Editing a minibinder against dihydrodipicolinate reductase

The target was dihydrodipicolinate reductase from Paracoccaceae, possibly a single domain of it. Its binding site spanned several strands and their adjoining loops. All structures and binding effects were computed, not measured.

Target sequence: MRLAAILTALLSGPALAERITSRDAFLSLVDQRRLTTIGVTLVVTPDGRIGGSAFGSDVRGDWTWDSGWFCRTLAWGSRSWPRNCQLVVRDGDQLRFTSDKGAGDSATLRIR

Starting binder, 88 residues: QEEVTEDDFDKDQKKSLRLIAKQIAKQLKKKGKKVSKKKILKIALKVLKKIKDFIGGGDSGESFQRFLKDQSFLPPNLVYFFYSFLLQ

Predicted structure:
């Protein structure tokens, strides 16, 4: 009986970050909400669009959920970026997007 | 001529300026530095000008990256957002 109590205490550790692996799980977090960081507000909608603004200029793009990855194009002002597939990890009210299916650099946005 | 002022920016950009300045102040306070509001504003204006030049296509991505690397007072999440979300 005392061994079971110790095991229960170990399982009660701090919450861990969670990889988002499905489109429905992703949309449950972001639909009708804003993804934000300093000077940036993005909206990701179920119709496969990205909208918003960054530092006073429009951000636009298209996205799909592809085999466990968030894959998107992006345009900002006169700049544009090709399709890149990203690892998505949730940590509380934050989403971390890591480019190149997790091999690249990370950006963190807060779910508002 | 090289000096950037608030008059160089529209209403939405000025809103971004306030947010940038707030985050620079927070980062400096975290590092135990006390810097005047006037100096923080000058830094934020320079950052916003550099962003505006980049999104307008008049500045290279390499020049923009070099600028960001030189700004030790910028919040890491802002720097990483540019590198990861936009510059990749």
């Amino acid at each position: 009986m005392r061994l079971a109590a110790i095991l229960t205490a170990l399982l009660s550790g701090p919450a861990l970050a969670e990889r988002i692996t499905s489109r429905d799980a992703f949309l449950s977090l972001v639909d009708q909400r804003r993804l934000t960081t300093i000077g940036v507000t993005l909206v990701v909608t179920p119709d496969g669009r990205i909208g918003g603004s960054a530092f006073g200029s429009d951000v636009r793009g298209d996205w799909t959920w592809d085999s466990g990855w968030f894959c998107r194009t992006l345009a900002w002002g006169s700049r544009s970026w090709p399709r890149n597939c990203q690892l998505v990890v949730r940590d509380g009210d934050q989403l971390r997007f890591t480019s190149d299916k997790g091999a690249g650099d990370s950006a963190t946005l807060r779910i508002r | 001529q090289e000096e950037v002022t608030e008059d160089d920016f529209d209403k939405d950009q000025k809103k971004s300026l306030r947010l940038i300045a707030k985050q620079i102040a927070k980062q400096l306070k975290k590092k135990g530095k006390k810097v005047s509001k006037k100096k923080i504003l000058k830094i934020a204006l320079k950052v916003l000008k550099k962003i505006k030049d980049f999104i307008g296509g008049g500045d290279s991505g390499e020049s923009f990256q070099r600028f960001l690397k030189d700004q030790s007072f910028l919040p890491p999440n802002l720097v990483y957002f540019f590198y990861s979300f936009l510059l990749q």

The target offered aromatic F55, W76 and W81, aliphatic I38, V40 and L74, and polar residues including S57, D58, S78 and R79. The binder met this surface with helices 1, 2 and 4 and nearby loops. Each trial was compared with the reference, the best design so far, initially the starting binder.

1. The I20->F/L86->H variant was predicted to engage the target less strongly than the reference did. Binder I20 in helix 1 had rested on target F55, and binder L86 in helix 4 on target W76 and W81. Extra bulk or polarity may have disturbed this packing, but the variant could not be placed reliably.

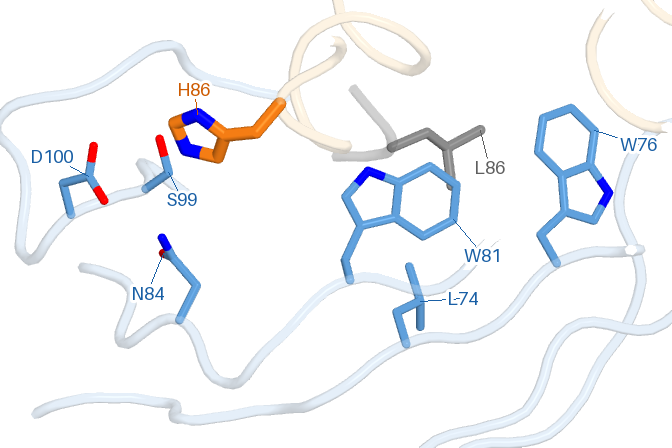
L86->H overlaid on the earlier pose near target W76 and W81, with the old side chain gray, the new one orange and target residues blue. Dashes in these pictures mark polar contacts in a single prediction; the discussion ignores those that don't recur across predictions.

2. If tested, I55->K should come out far behind the reference. Binder I55 in helix 2 had lain against target W76 and hydrogen-bonded through its backbone to target S78. The lysine variant yielded no trustworthy binding geometry, so its contacts could not explain the drop.

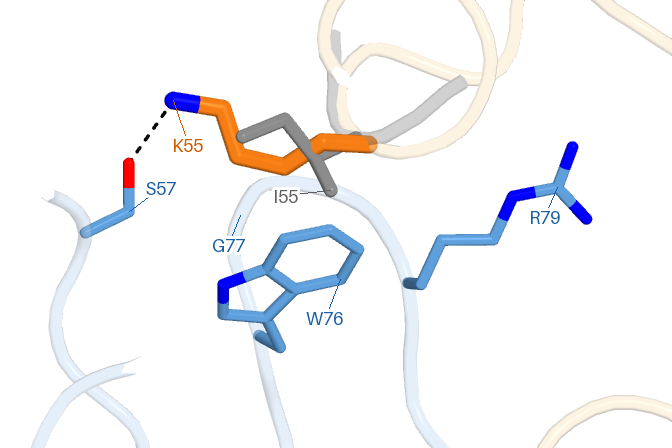
I55->K beside target S57, W76, G77 and R79.

3. With P75->Y/F85->A, predicted affinity worsened. Binder loop position 75 lost its hold on target I38. In helix 4, alanine gave up phenylalanine's packing against target L42, L74 and A107 and met target W81 instead. Either loss of nonpolar contact could have been responsible.

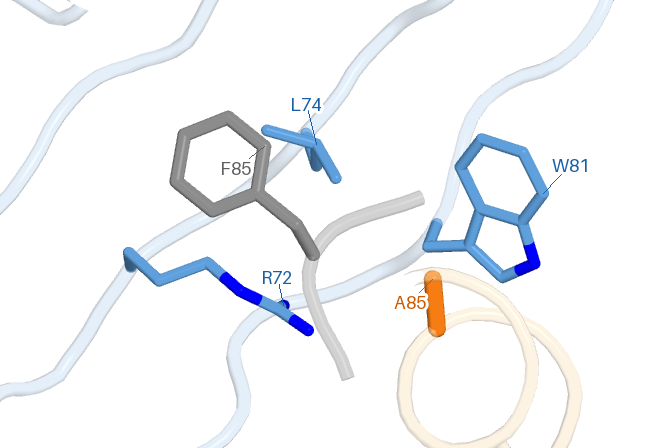
F85->A near target R72, L74 and W81, with the old binder overlaid on the new pose.

4. When I55->K/Y80->N/L87->F was introduced, modelled binding was essentially unchanged. Binder K55 kept the backbone bonds to target S78 and added a hydrogen bond to target S57, while binder positions 80 and 87 stayed peripheral. Lost contacts with target L109 and S106 may have offset any gain. The starting binder remained the reference.

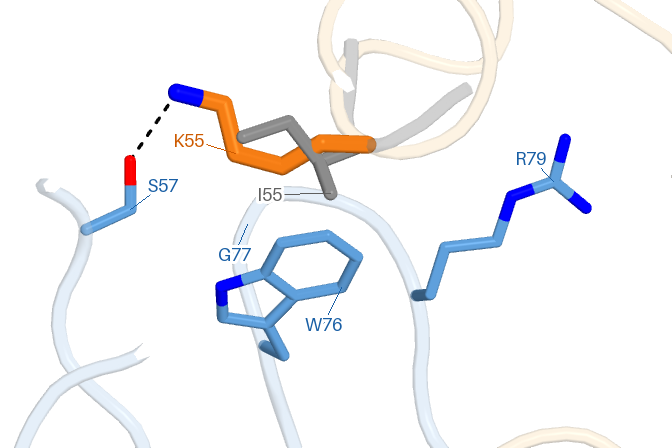
I55->K among target S57, W76, G77 and R79.

5. The D12->R/L19->E/L87->F variant was predicted to engage the target more strongly than the reference did. In helix 1, binder R12 formed a salt bridge with target D58, which aspartate could not do, and binder E19 hydrogen-bonded to the backbone of target G39. Binder F87 only grazed target D105. The polar contacts plausibly helped, though no edit was isolated. All three were carried forward.

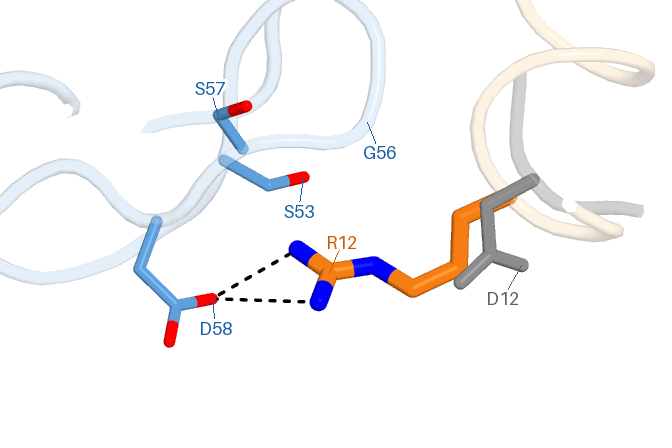
D12->R near target S53, G56, S57 and D58.

6. If tested, Q13->E/G56->N should come out ahead of the reference. Binder position 13 in helix 1 loosened its contact with target G56, while binder position 56, ending helix 2, still only brushed target S78. These contacts did not explain the gain. Both edits were kept.

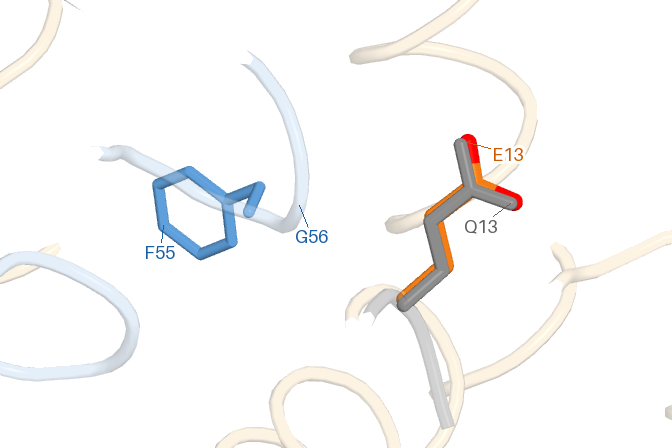
Q13->E beside target F55 and G56.

7. With L48->R/Y83->V, computed affinity worsened. Binder L48 in helix 2 had leaned on target F55, and binder Y83 in helix 4 on target D105. Both replacements scarcely reached those partners. A charged side chain may have suited the aromatic patch poorly, or valine may have been too short.

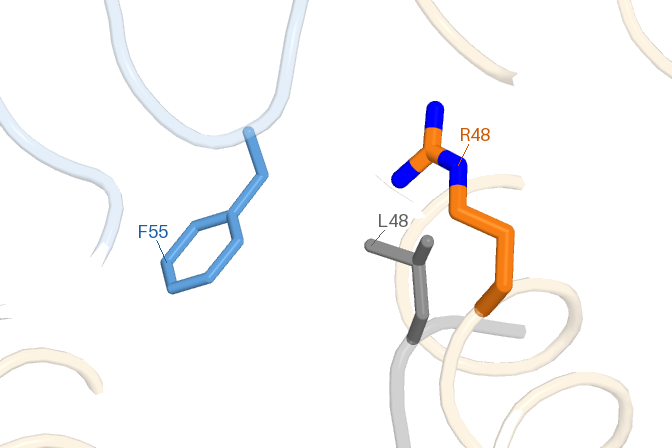
L48->R beside target F55.

8. When I55->K was introduced into the current reference, predicted binding improved. Lysine preserved the contacts with target W76 and S78, lay along target S57 and G77, and hydrogen-bonded to S57, as suits a long chain with a polar tip. The edit was kept. Since it had fared far worse alone in the starting binder, its value apparently depended on the surrounding sequence.

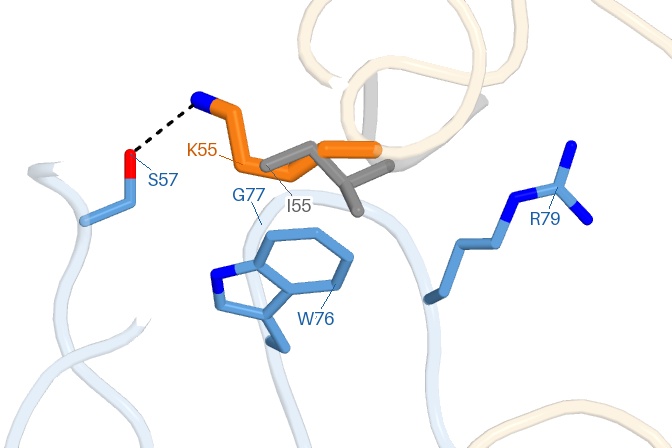
I55->K with target S57, W76, G77 and R79.

9. The N56->Q/F81->M variant was predicted to engage the target less strongly than the reference did. Binder position 56 kept its backbone bond to target S78. In helix 4, binder M81 retained target V40 and F55 but lost T37, and binder L86 parted from target W81. Flexible methionine may have supported this helix less well than a ring.

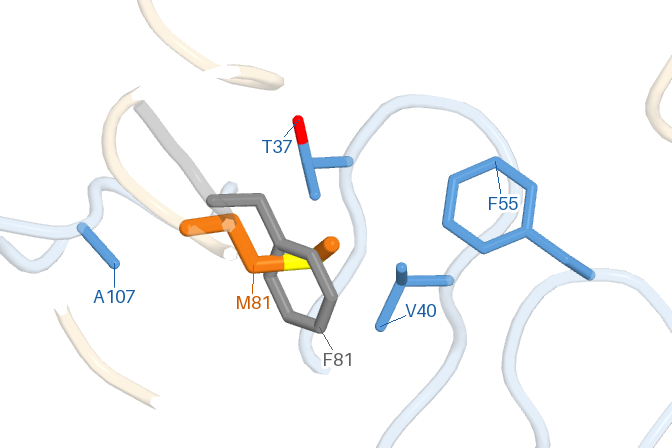
F81->M near target T37, V40, F55 and A107.

10. If tested, P76->K/F85->I should come out ahead of the reference. Binder position 76 had no lasting target contact before or after. Further along helix 4, position 85 exchanged packing against target L74 for packing and a backbone hydrogen bond with target W81. This may have seated the helix better, although an indirect effect of binder K76 remained possible. Both edits were kept.

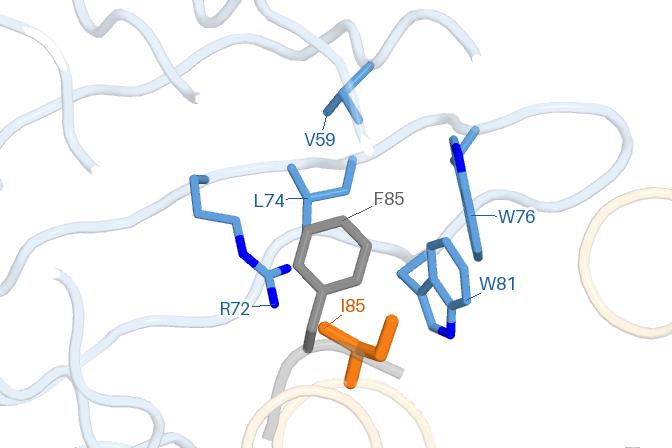
F85->I near target R72, L74, W76 and W81.

11. With F54->Q/K55->F/N77->S, predicted affinity worsened sharply. Binder F54 in helix 2 had nestled against target W76, R79 and W81, whereas glutamine offered only a hydrogen bond to R79. Binder position 55 lost its hydrogen bond to target S57, and binder position 77 let go of target I38. Losing the aromatic packing was probably costly, but the effects could not be separated.

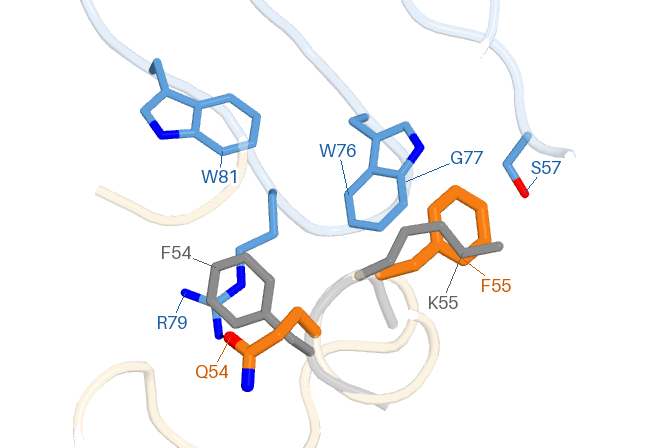
K55->F/F54->Q near target S57, W76, R79 and W81.

12. When R12->T/S60->D was introduced, modelled binding weakened. Binder T12 hydrogen-bonded to the backbone of target G56 but lacked the salt bridge to target D58. Binder loop position 60 still only skimmed target R79, so the missing charge pair seemed the likelier cause.

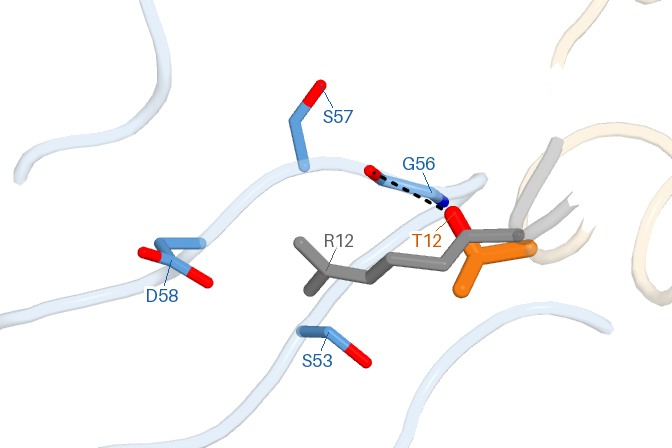
R12->T near target S53, G56, S57 and D58.

13. The E19->R/S60->A variant was predicted to engage the target less strongly than the reference did. Binder R19 lost glutamate's hydrogen bond to the backbone of target G39, and binder A60 lost a faint contact with target R79. Position 19 may have needed a hydrogen-bond acceptor, which arginine's side chain lacks.

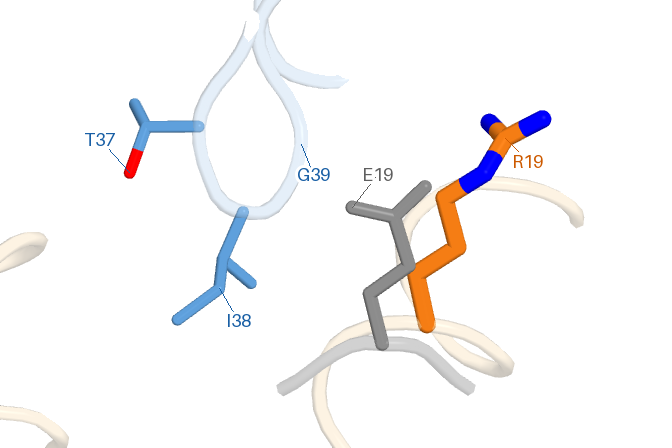
E19->R beside target T37, I38 and G39.

14. If tested, K55->L/I85->F should come out behind the reference. Binder L55 held target W76 and S78 but lost S57 and G77. Binder F85 reached target L74, W76 and W81, while binder I51 and F54 came away from target W76. The missing polar tip or crowding by the restored ring could have accounted for the decline.

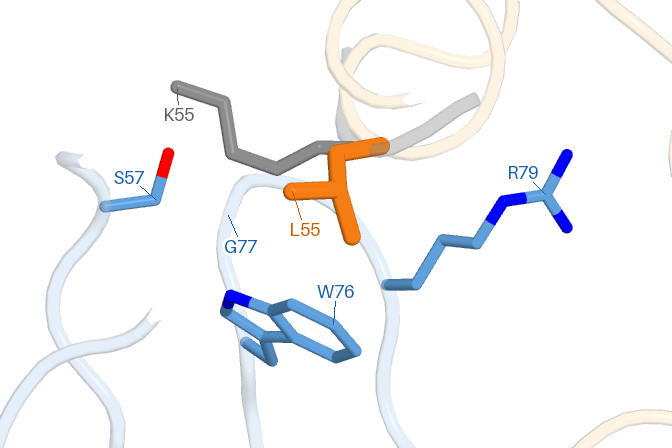
K55->L near target S57, W76, G77 and R79.

15. With G61->S/F81->I, computed affinity worsened. Binder position 61 in helix 3 stayed at the fringe of target R79. Binder I81 touched target T37 and I38 as well as V40, but binder I85 lost its grip on target W81. Broader local packing may have come at the expense of the next helical turn.

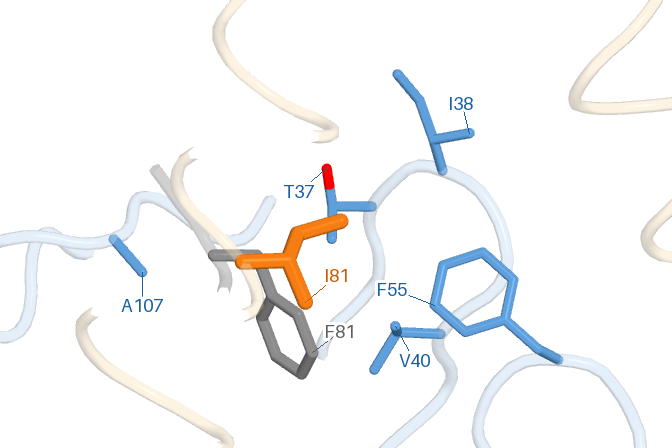
F81->I near target T37, I38, V40 and F55.

16. When S16->A/D59->E was introduced, predicted binding improved. Binder position 16 still rested on target F55, and binder loop position 59 kept its backbone bond to target R79. The contacts gave no explanation, though alanine generally favors helices and suits nonpolar neighbors. Both edits were kept.

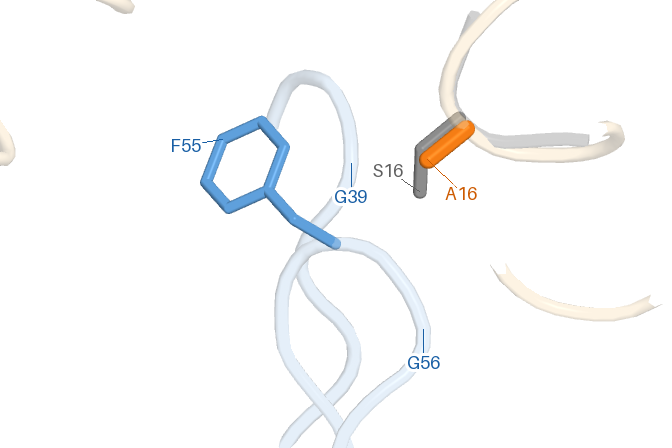
S16->A near target G39, F55 and G56.

17. The K55->V/Y83->I variant was predicted to engage the target far less strongly than the reference did. Binder V55 no longer reached target S57, and neighboring binder N56 and G57 lost their backbone bonds to target S78. Binder I83 still met target D105. Short, branched valine may have distorted the end of helix 2, though its effect was not isolated.

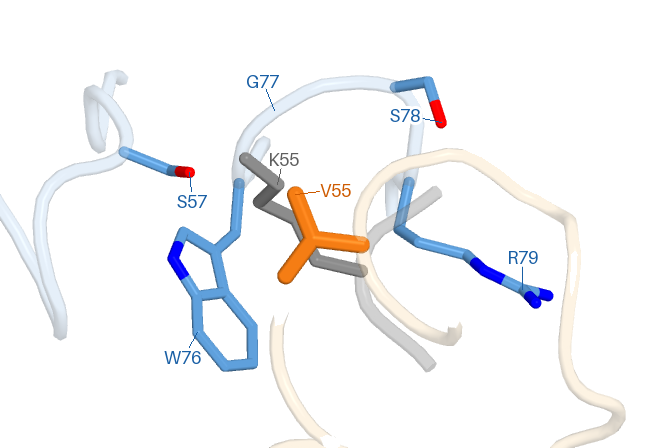
K55->V near target S57, W76, G77 and S78.

The best design came from trial 16 and was predicted to bind far better than the start. It carried D12->R/Q13->E/S16->A/L19->E/I55->K/G56->N/D59->E/P76->K/F85->I/L87->F.

Final binder: QEEVTEDDFDKREKKALREIAKQIAKQLKKKGKKVSKKKILKIALKVLKKIKDFKNGGESGESFQRFLKDQSFLPKNLVYFFYSILFQ

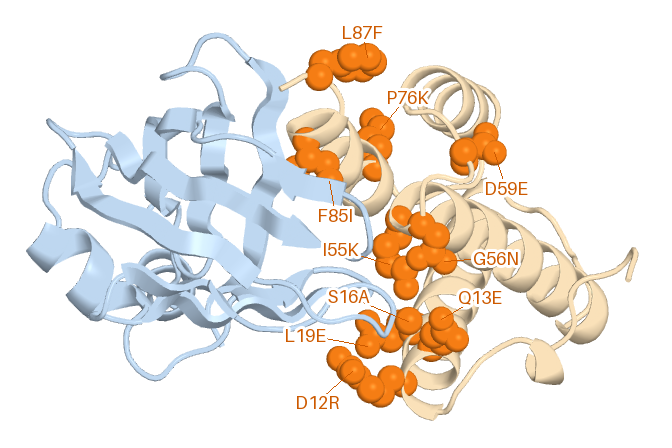
The final complex, with the target pale blue, the binder pale orange and side chains that differ from the start as orange spheres.

The predictions favored a nonpolar core, with binder A16, I20, L48, I51, L78 and F82 around target F55. They also favored phenylalanine at binder position 54 against target W76 and W81, phenylalanine at 81 against target V40, and isoleucine at 85 against target W81.

At the rim, they favored a positive residue at binder position 12 facing target D58, an acceptor at 19 for target G39, and backbone bonds from binder positions 54 to 57 and 59 to target S78 and R79. Lysine at binder position 55, reaching target S57, was favored only once other edits were in place.

The changes to avoid, inferred mostly from combined edits, were removing the rings at binder positions 54 and 81, putting a charge at 48, giving up the polar partners at 12 and 19, and replacing an established binder K55 with a nonpolar side chain.